# Design review: a minibinder against cyanobacterial ribonuclease HI

Target, ribonuclease HI from Cyanobacteriota: MADSITSSTDLGHQALSETLSGDSRVNELRNLVESLHIADEIAAKSYLVSSSELAALIDINPSAVTSRGDHWVWRNWVVSRVRREGNQILWQLERVD

Starting minibinder, 71 residues: SIEAEGRSQLPVMEKMYRKRRRKYGGGSAAVQADFAEMERHMAALREHPERYKPLFNAFMDTQFRLKRNAQ

The predicted pose of the binder on its target:
């Protein structure tokens, strides 16, 4: 009984998962494109961003921003630690190409 | 491997170097010295790809100095 219901649940779960995966995939791509536009603006205008702002931009934990070191590559940009202001570290984005 | 990772960073450094050369290539002696140092970092990476992390950091630090010297 449970095994048969589990199979039914798996089928329903698979169908729902595929539907959610498709919608989620489109939203993930939209979020990515927006992030790339924001990164270009930050780099073009020479804005400095905090570790938490940068982490939000590229969708990683803030601790991962600092643990990657002072200079590291993300997609089309090099991310560079610039200076500390108070309790925040400020970062710059610069296009590789 | 760390050596393979190091070799993969060289194209990135070369792109950034060419970009800076296009923008600041006619700069002062100080700027030319900074370009020469960046070239040494890339040459060192070719020879010792396992050292890519400190070499990339030094390359980027030199690039920031170059931009300051070019202003």

The site was a sheet surface formed by target H71, W72, V73, V78, S80, Q92, E94 and R95, together with loop residues V96 and D97. The binder met it with helices 1 and 3. Here, residues numbered 70 or higher are the target's, and all others are the binder's.

All structures and binding outcomes were computational estimates, and none was measured. Each mutant was made from and compared with the baseline, the best design up to that point.

## 1. M16L

M16, on helix 1, lay against target V78, E94 and V96. Leucine was predicted to be neutral, so the baseline stood. L16 retained only the V78 contact, and binder K67 lost its salt bridge to E94. A hydrophobic side chain reaching V78 may have supplied most of what this position contributed.

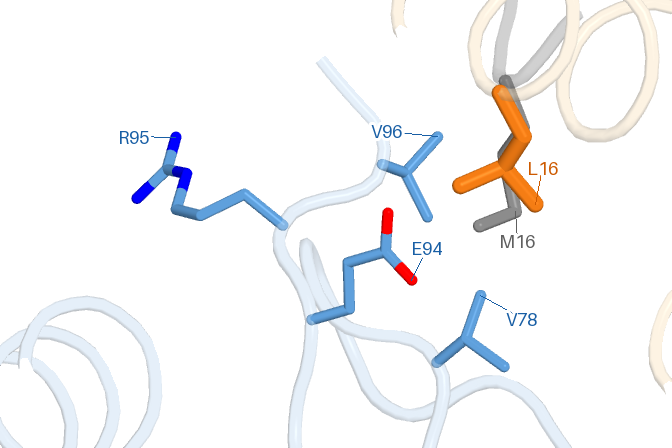
M16L beside target V78, E94, R95 and V96, with the old side chain gray, the new one orange and target residues blue. In every panel, a dashed line is a polar contact in that particular model; the discussion ignores those that don't recur across predictions.

## 2. M60V/D61S

On helix 3, M60 rested on target H71 and V78, while D61 hydrogen-bonded to H71. The double mutant scored far below the baseline and was dropped. It could not be placed reliably on the target. Shortening both side chains probably removed support around H71, though their effects could not be separated.

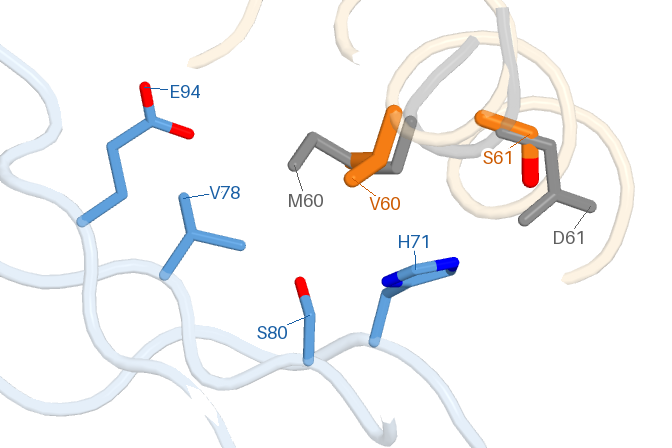
M60V/D61S with target H71, V78, S80 and E94.

## 3. K15N/N57I

K15 on helix 1 touched target V96, and N57 on helix 3 touched H71. Together the swaps were predicted to be strongly deleterious, and neither was kept. No dependable bound arrangement emerged, so contacts could not show which swap mattered.

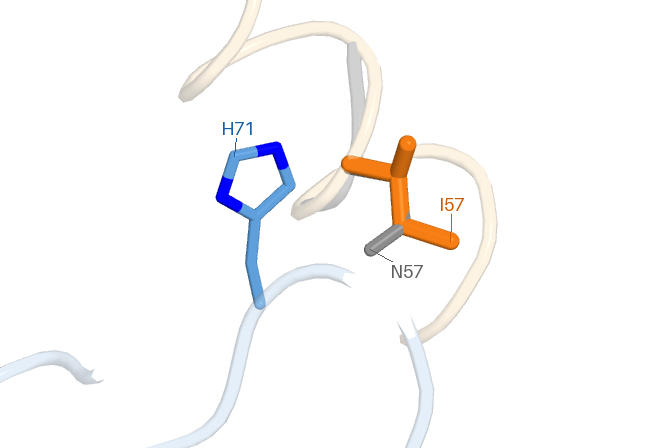
N57I near target H71, with the mutant laid onto the earlier design's pose.

## 4. F64H

F64, on helix 3, sat against target H71, S80 and Q92. The histidine mutant was predicted to bind better and became the baseline. H64 hydrogen-bonded to Q92 and E94, suggesting that a polar ring suited this polar patch better than a phenyl ring. Elsewhere, binder V12 gained contact with V73, while E94 lost its packing with M16 and its hydrogen bond with Q63.

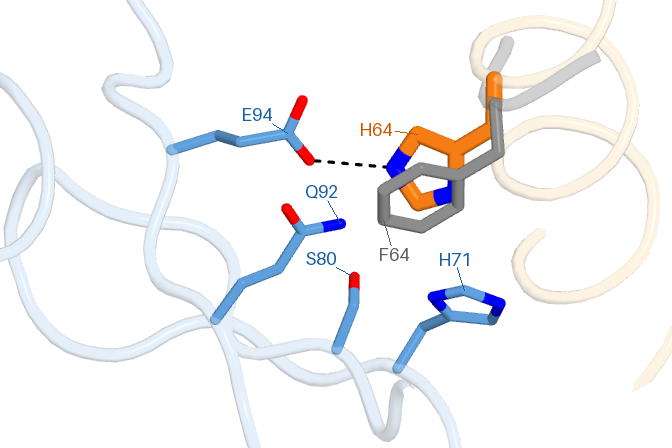
F64H among target H71, S80, Q92 and E94.

## 5. V12I

V12, on helix 1, now contacted target V73 and V96. Isoleucine ranked about level with it and was not adopted. I12 touched the same valines, so its extra carbon apparently fitted without adding anything useful.

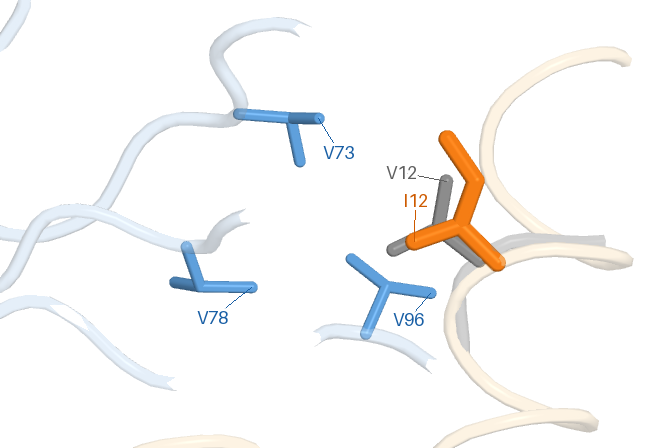
V12I with target V73, V78 and V96.

## 6. Q63L

Q63, on helix 3, only grazed target E94 in this baseline. The leucine mutant ranked better and was carried forward. L63 also made little contact with E94, and binder K19 lost its hydrogen bond to the R95 backbone. The contacts did not explain the gain, though leucine may have steadied the helix.

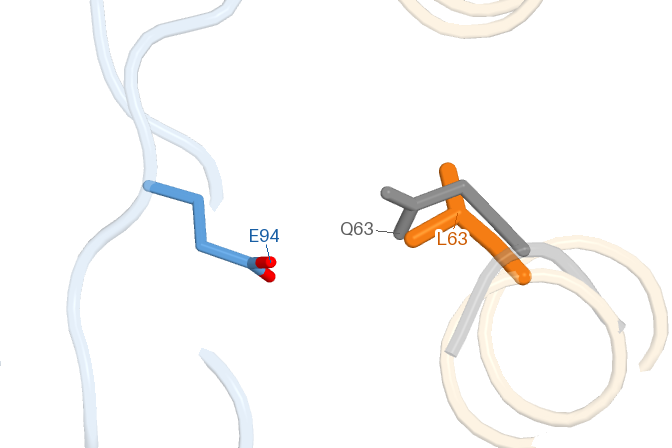
Q63L beside target E94.

## 7. Q9K/P11Q

On helix 1, Q9 brushed target V73, and P11 had no consistent target contact. The pair scored above the baseline, and both swaps were kept. K9 settled against V73, plausibly through its long hydrocarbon stem, while Q11 still lacked a steady partner. Removing proline could also have made the helix more regular, but neither swap was tested alone.

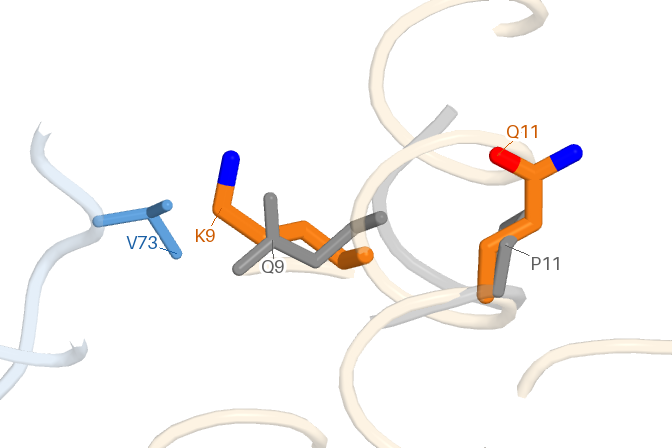
Q9K/P11Q with target V73.

## 8. F56Y

F56, on helix 3, covered target H71, V73 and V78. With tyrosine, the design was predicted to bind far worse, and F56 stayed. The mutant had no convincing placement on the target. The added hydroxyl may have crowded a snug, largely nonpolar patch or been buried without a partner.

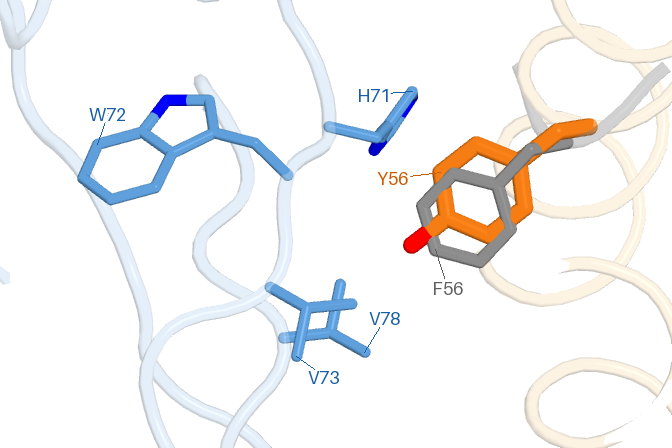
F56Y with target H71, W72, V73 and V78.

## 9. N57D

N57 leaned on target H71. Aspartate was predicted to make little difference, leaving the baseline unchanged. D57 preserved the contact, and binder K19 gained packing against D97. Aspartate closely matches asparagine in shape, which may be why it was tolerated despite its charge.

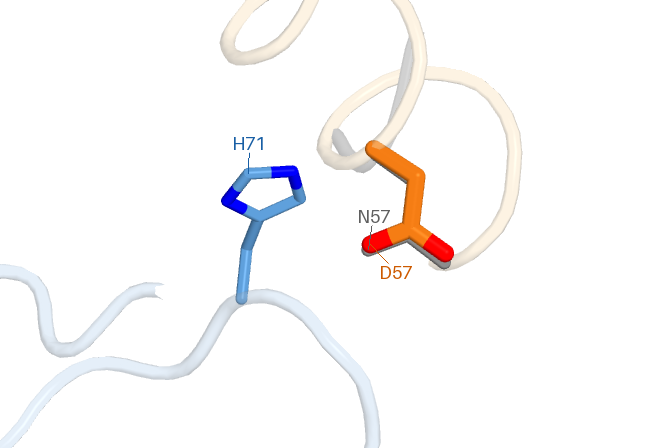
N57D beside target H71.

## 10. M16V

M16 spanned target V78 and V96. Valine ranked worse and was set aside. V16 kept V96 but no longer reached V78, while binder K19 gained packing against D97. Since the neutral leucine had kept V78 and lost V96, reaching V78 seemed the more important role.

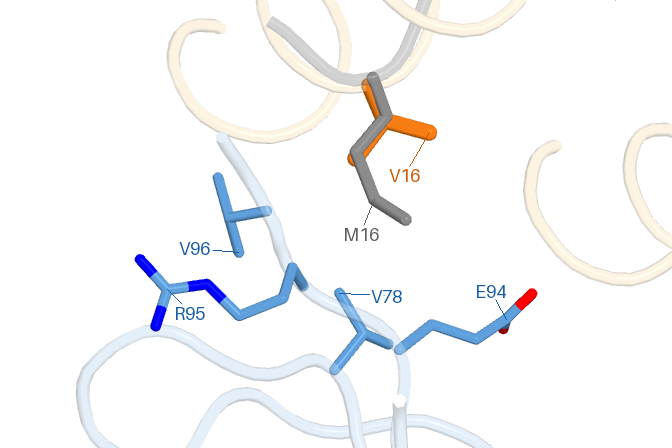
M16V with target V78, E94, R95 and V96.

## 11. K15L

K15 lay along target V96. Leucine scored far below the baseline, so lysine remained. L15 still touched V96, leaving the drop unexplained by contacts. Lysine's charge may have mattered near the target's acidic end, an idea also consistent with K15N/N57I.

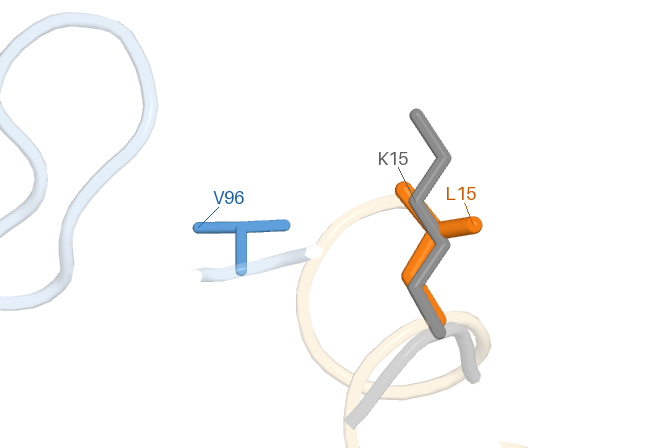
K15L beside target V96.

## 12. N57H

N57 had target H71 as its only partner. Histidine was predicted to be deleterious and was not kept. H57 touched D70 as well as H71, so wider contact brought no benefit. The bulkier ring may have fitted less comfortably than asparagine or aspartate.

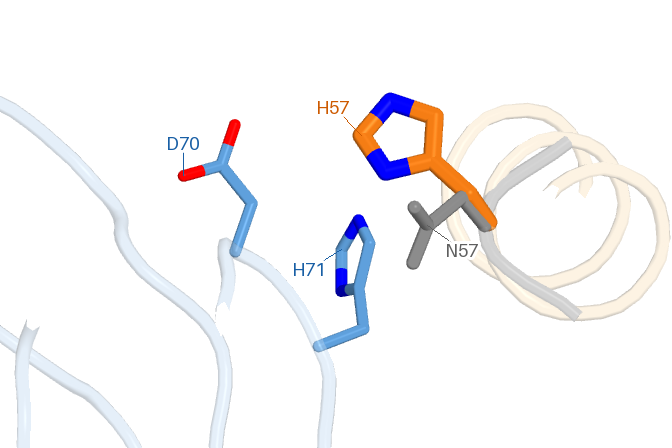
N57H with target D70 and H71.

## 13. M60S

M60 bridged target H71 and V78. The serine mutant ranked far worse and was discarded. S60 retained H71 but lost V78, probably leaving a gap in the hydrophobic interface. A need for nonpolar reach would also fit the result for M60V/D61S.

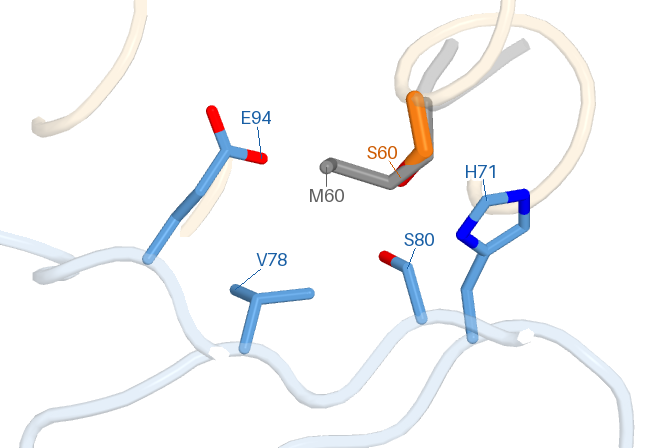
M60S with target H71, V78, S80 and E94.

## 14. M16F/D61N

M16 contacted target V78 and V96, and D61 hydrogen-bonded to H71. This combination was predicted to bind worse, so the baseline held. F16 added contacts with E94 and R95, and N61 kept the hydrogen bond. Crowding by the ring or loss of the aspartate's charge could have been responsible, but the contacts did not settle it.

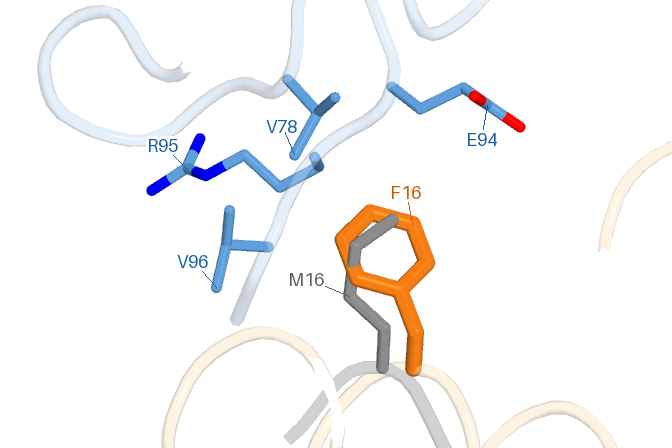
M16F with target V78, E94, R95 and V96.

## 15. K19R/N57S

K19, on helix 1, by now hydrogen-bonded to the backbone of target D97, while N57 touched H71. The mutant scored below the baseline and was dropped. R19 kept the backbone bond and added packing against D97, whereas S57 scarcely reached H71. Reduced H71 contact was a plausible cause, although a cost from arginine could not be excluded.

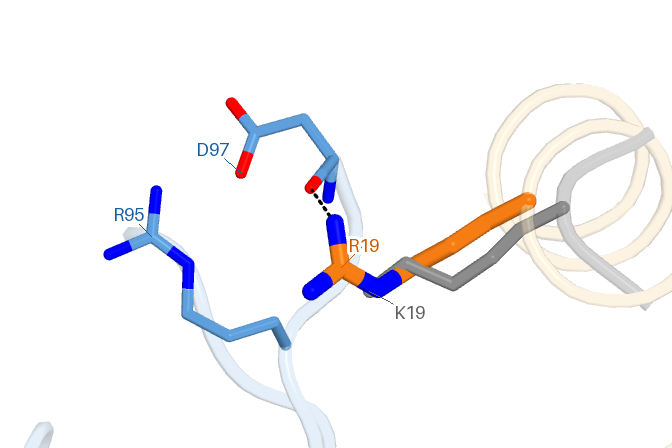
K19R with target R95 and D97.

## 16. D61R/H64E

D61 hydrogen-bonded to target H71, and H64 to Q92 and E94. The swaps were predicted to be highly deleterious together and were rejected. Those bonds disappeared: R61 only skimmed H71, and E64 made marginal contact with H71 and S80. New packing of binder M16 against E94 and K19 against D97 did not compensate. Besides the lost bonds, repulsion between E64 and target E94 may have contributed.

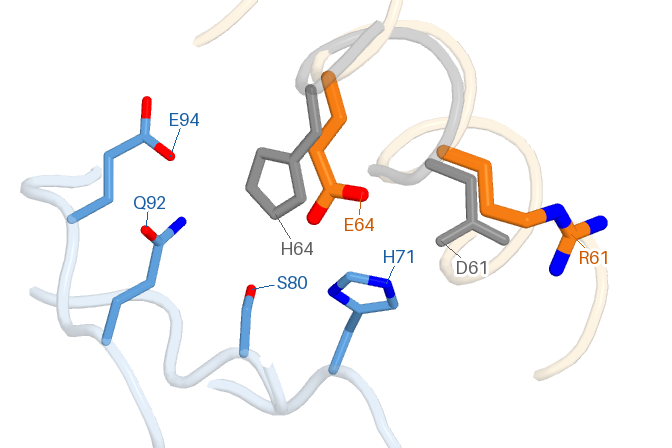
D61R/H64E with target H71, S80, Q92 and E94.

## 17. F56I

The F56 ring lay across target H71, V73 and V78. Isoleucine ranked far worse, and phenylalanine was retained. I56 lost V78 and hardly met H71 or V73. Hydrophobicity alone appeared insufficient, and together with F56Y this pointed to a close fit around an unsubstituted phenyl ring.

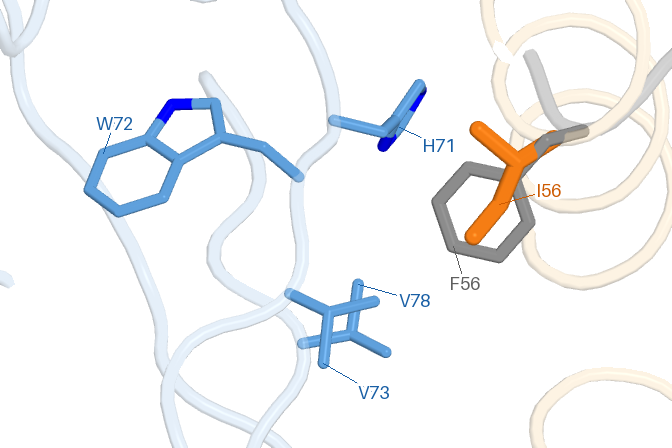
F56I with target H71, W72, V73 and V78.

## Final design

The best design carried Q9K/P11Q/Q63L/F64H. It was predicted to bind far better than the starting design, and its interface was modelled with confidence.

Final sequence: SIEAEGRSKLQVMEKMYRKRRRKYGGGSAAVQADFAEMERHMAALREHPERYKPLFNAFMDTLHRLKRNAQ

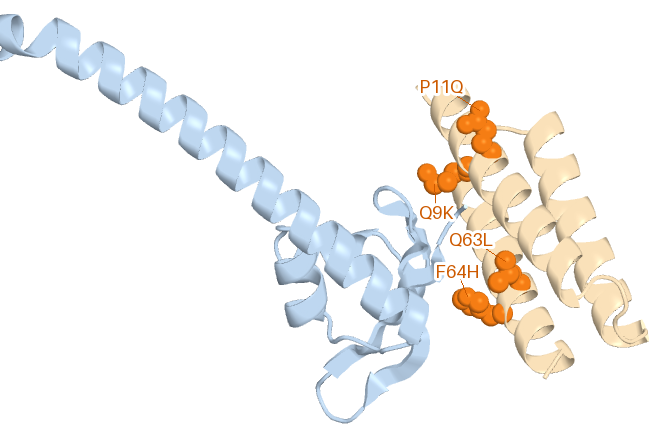
The final complex, with the target pale blue, the binder pale orange and side chains that differ from the start as orange spheres.

## What this target wants from a binder

The predictions favored nonpolar cover over target V73, V78 and V96. Binder position 56 did best with phenylalanine, 60 with methionine, and 16 with methionine or leucine, while 12 accepted valine or isoleucine. Target V78 appeared central, since single swaps that withdrew 16, 56 or 60 from it all ranked worse.

Around that patch, the predictions favored polar partners. H64 hydrogen-bonded to target Q92 and E94, D61 to H71, and K19 to the D97 backbone, though D61 and K19 were never varied alone. Binder R20 and K67 formed salt bridges with E94 and were never swapped. Position 15 preferred lysine, 57 asparagine or aspartate, and 63 leucine over glutamine. K9 and Q11 were supported only as a pair.

The predictions argued against tyrosine or isoleucine at 56, short side chains at 16 or 60, leucine at 15, histidine at 57, and the D61R/H64E combination. Extra contact alone was a poor guide, because several mutants touched more of the target and still ranked worse.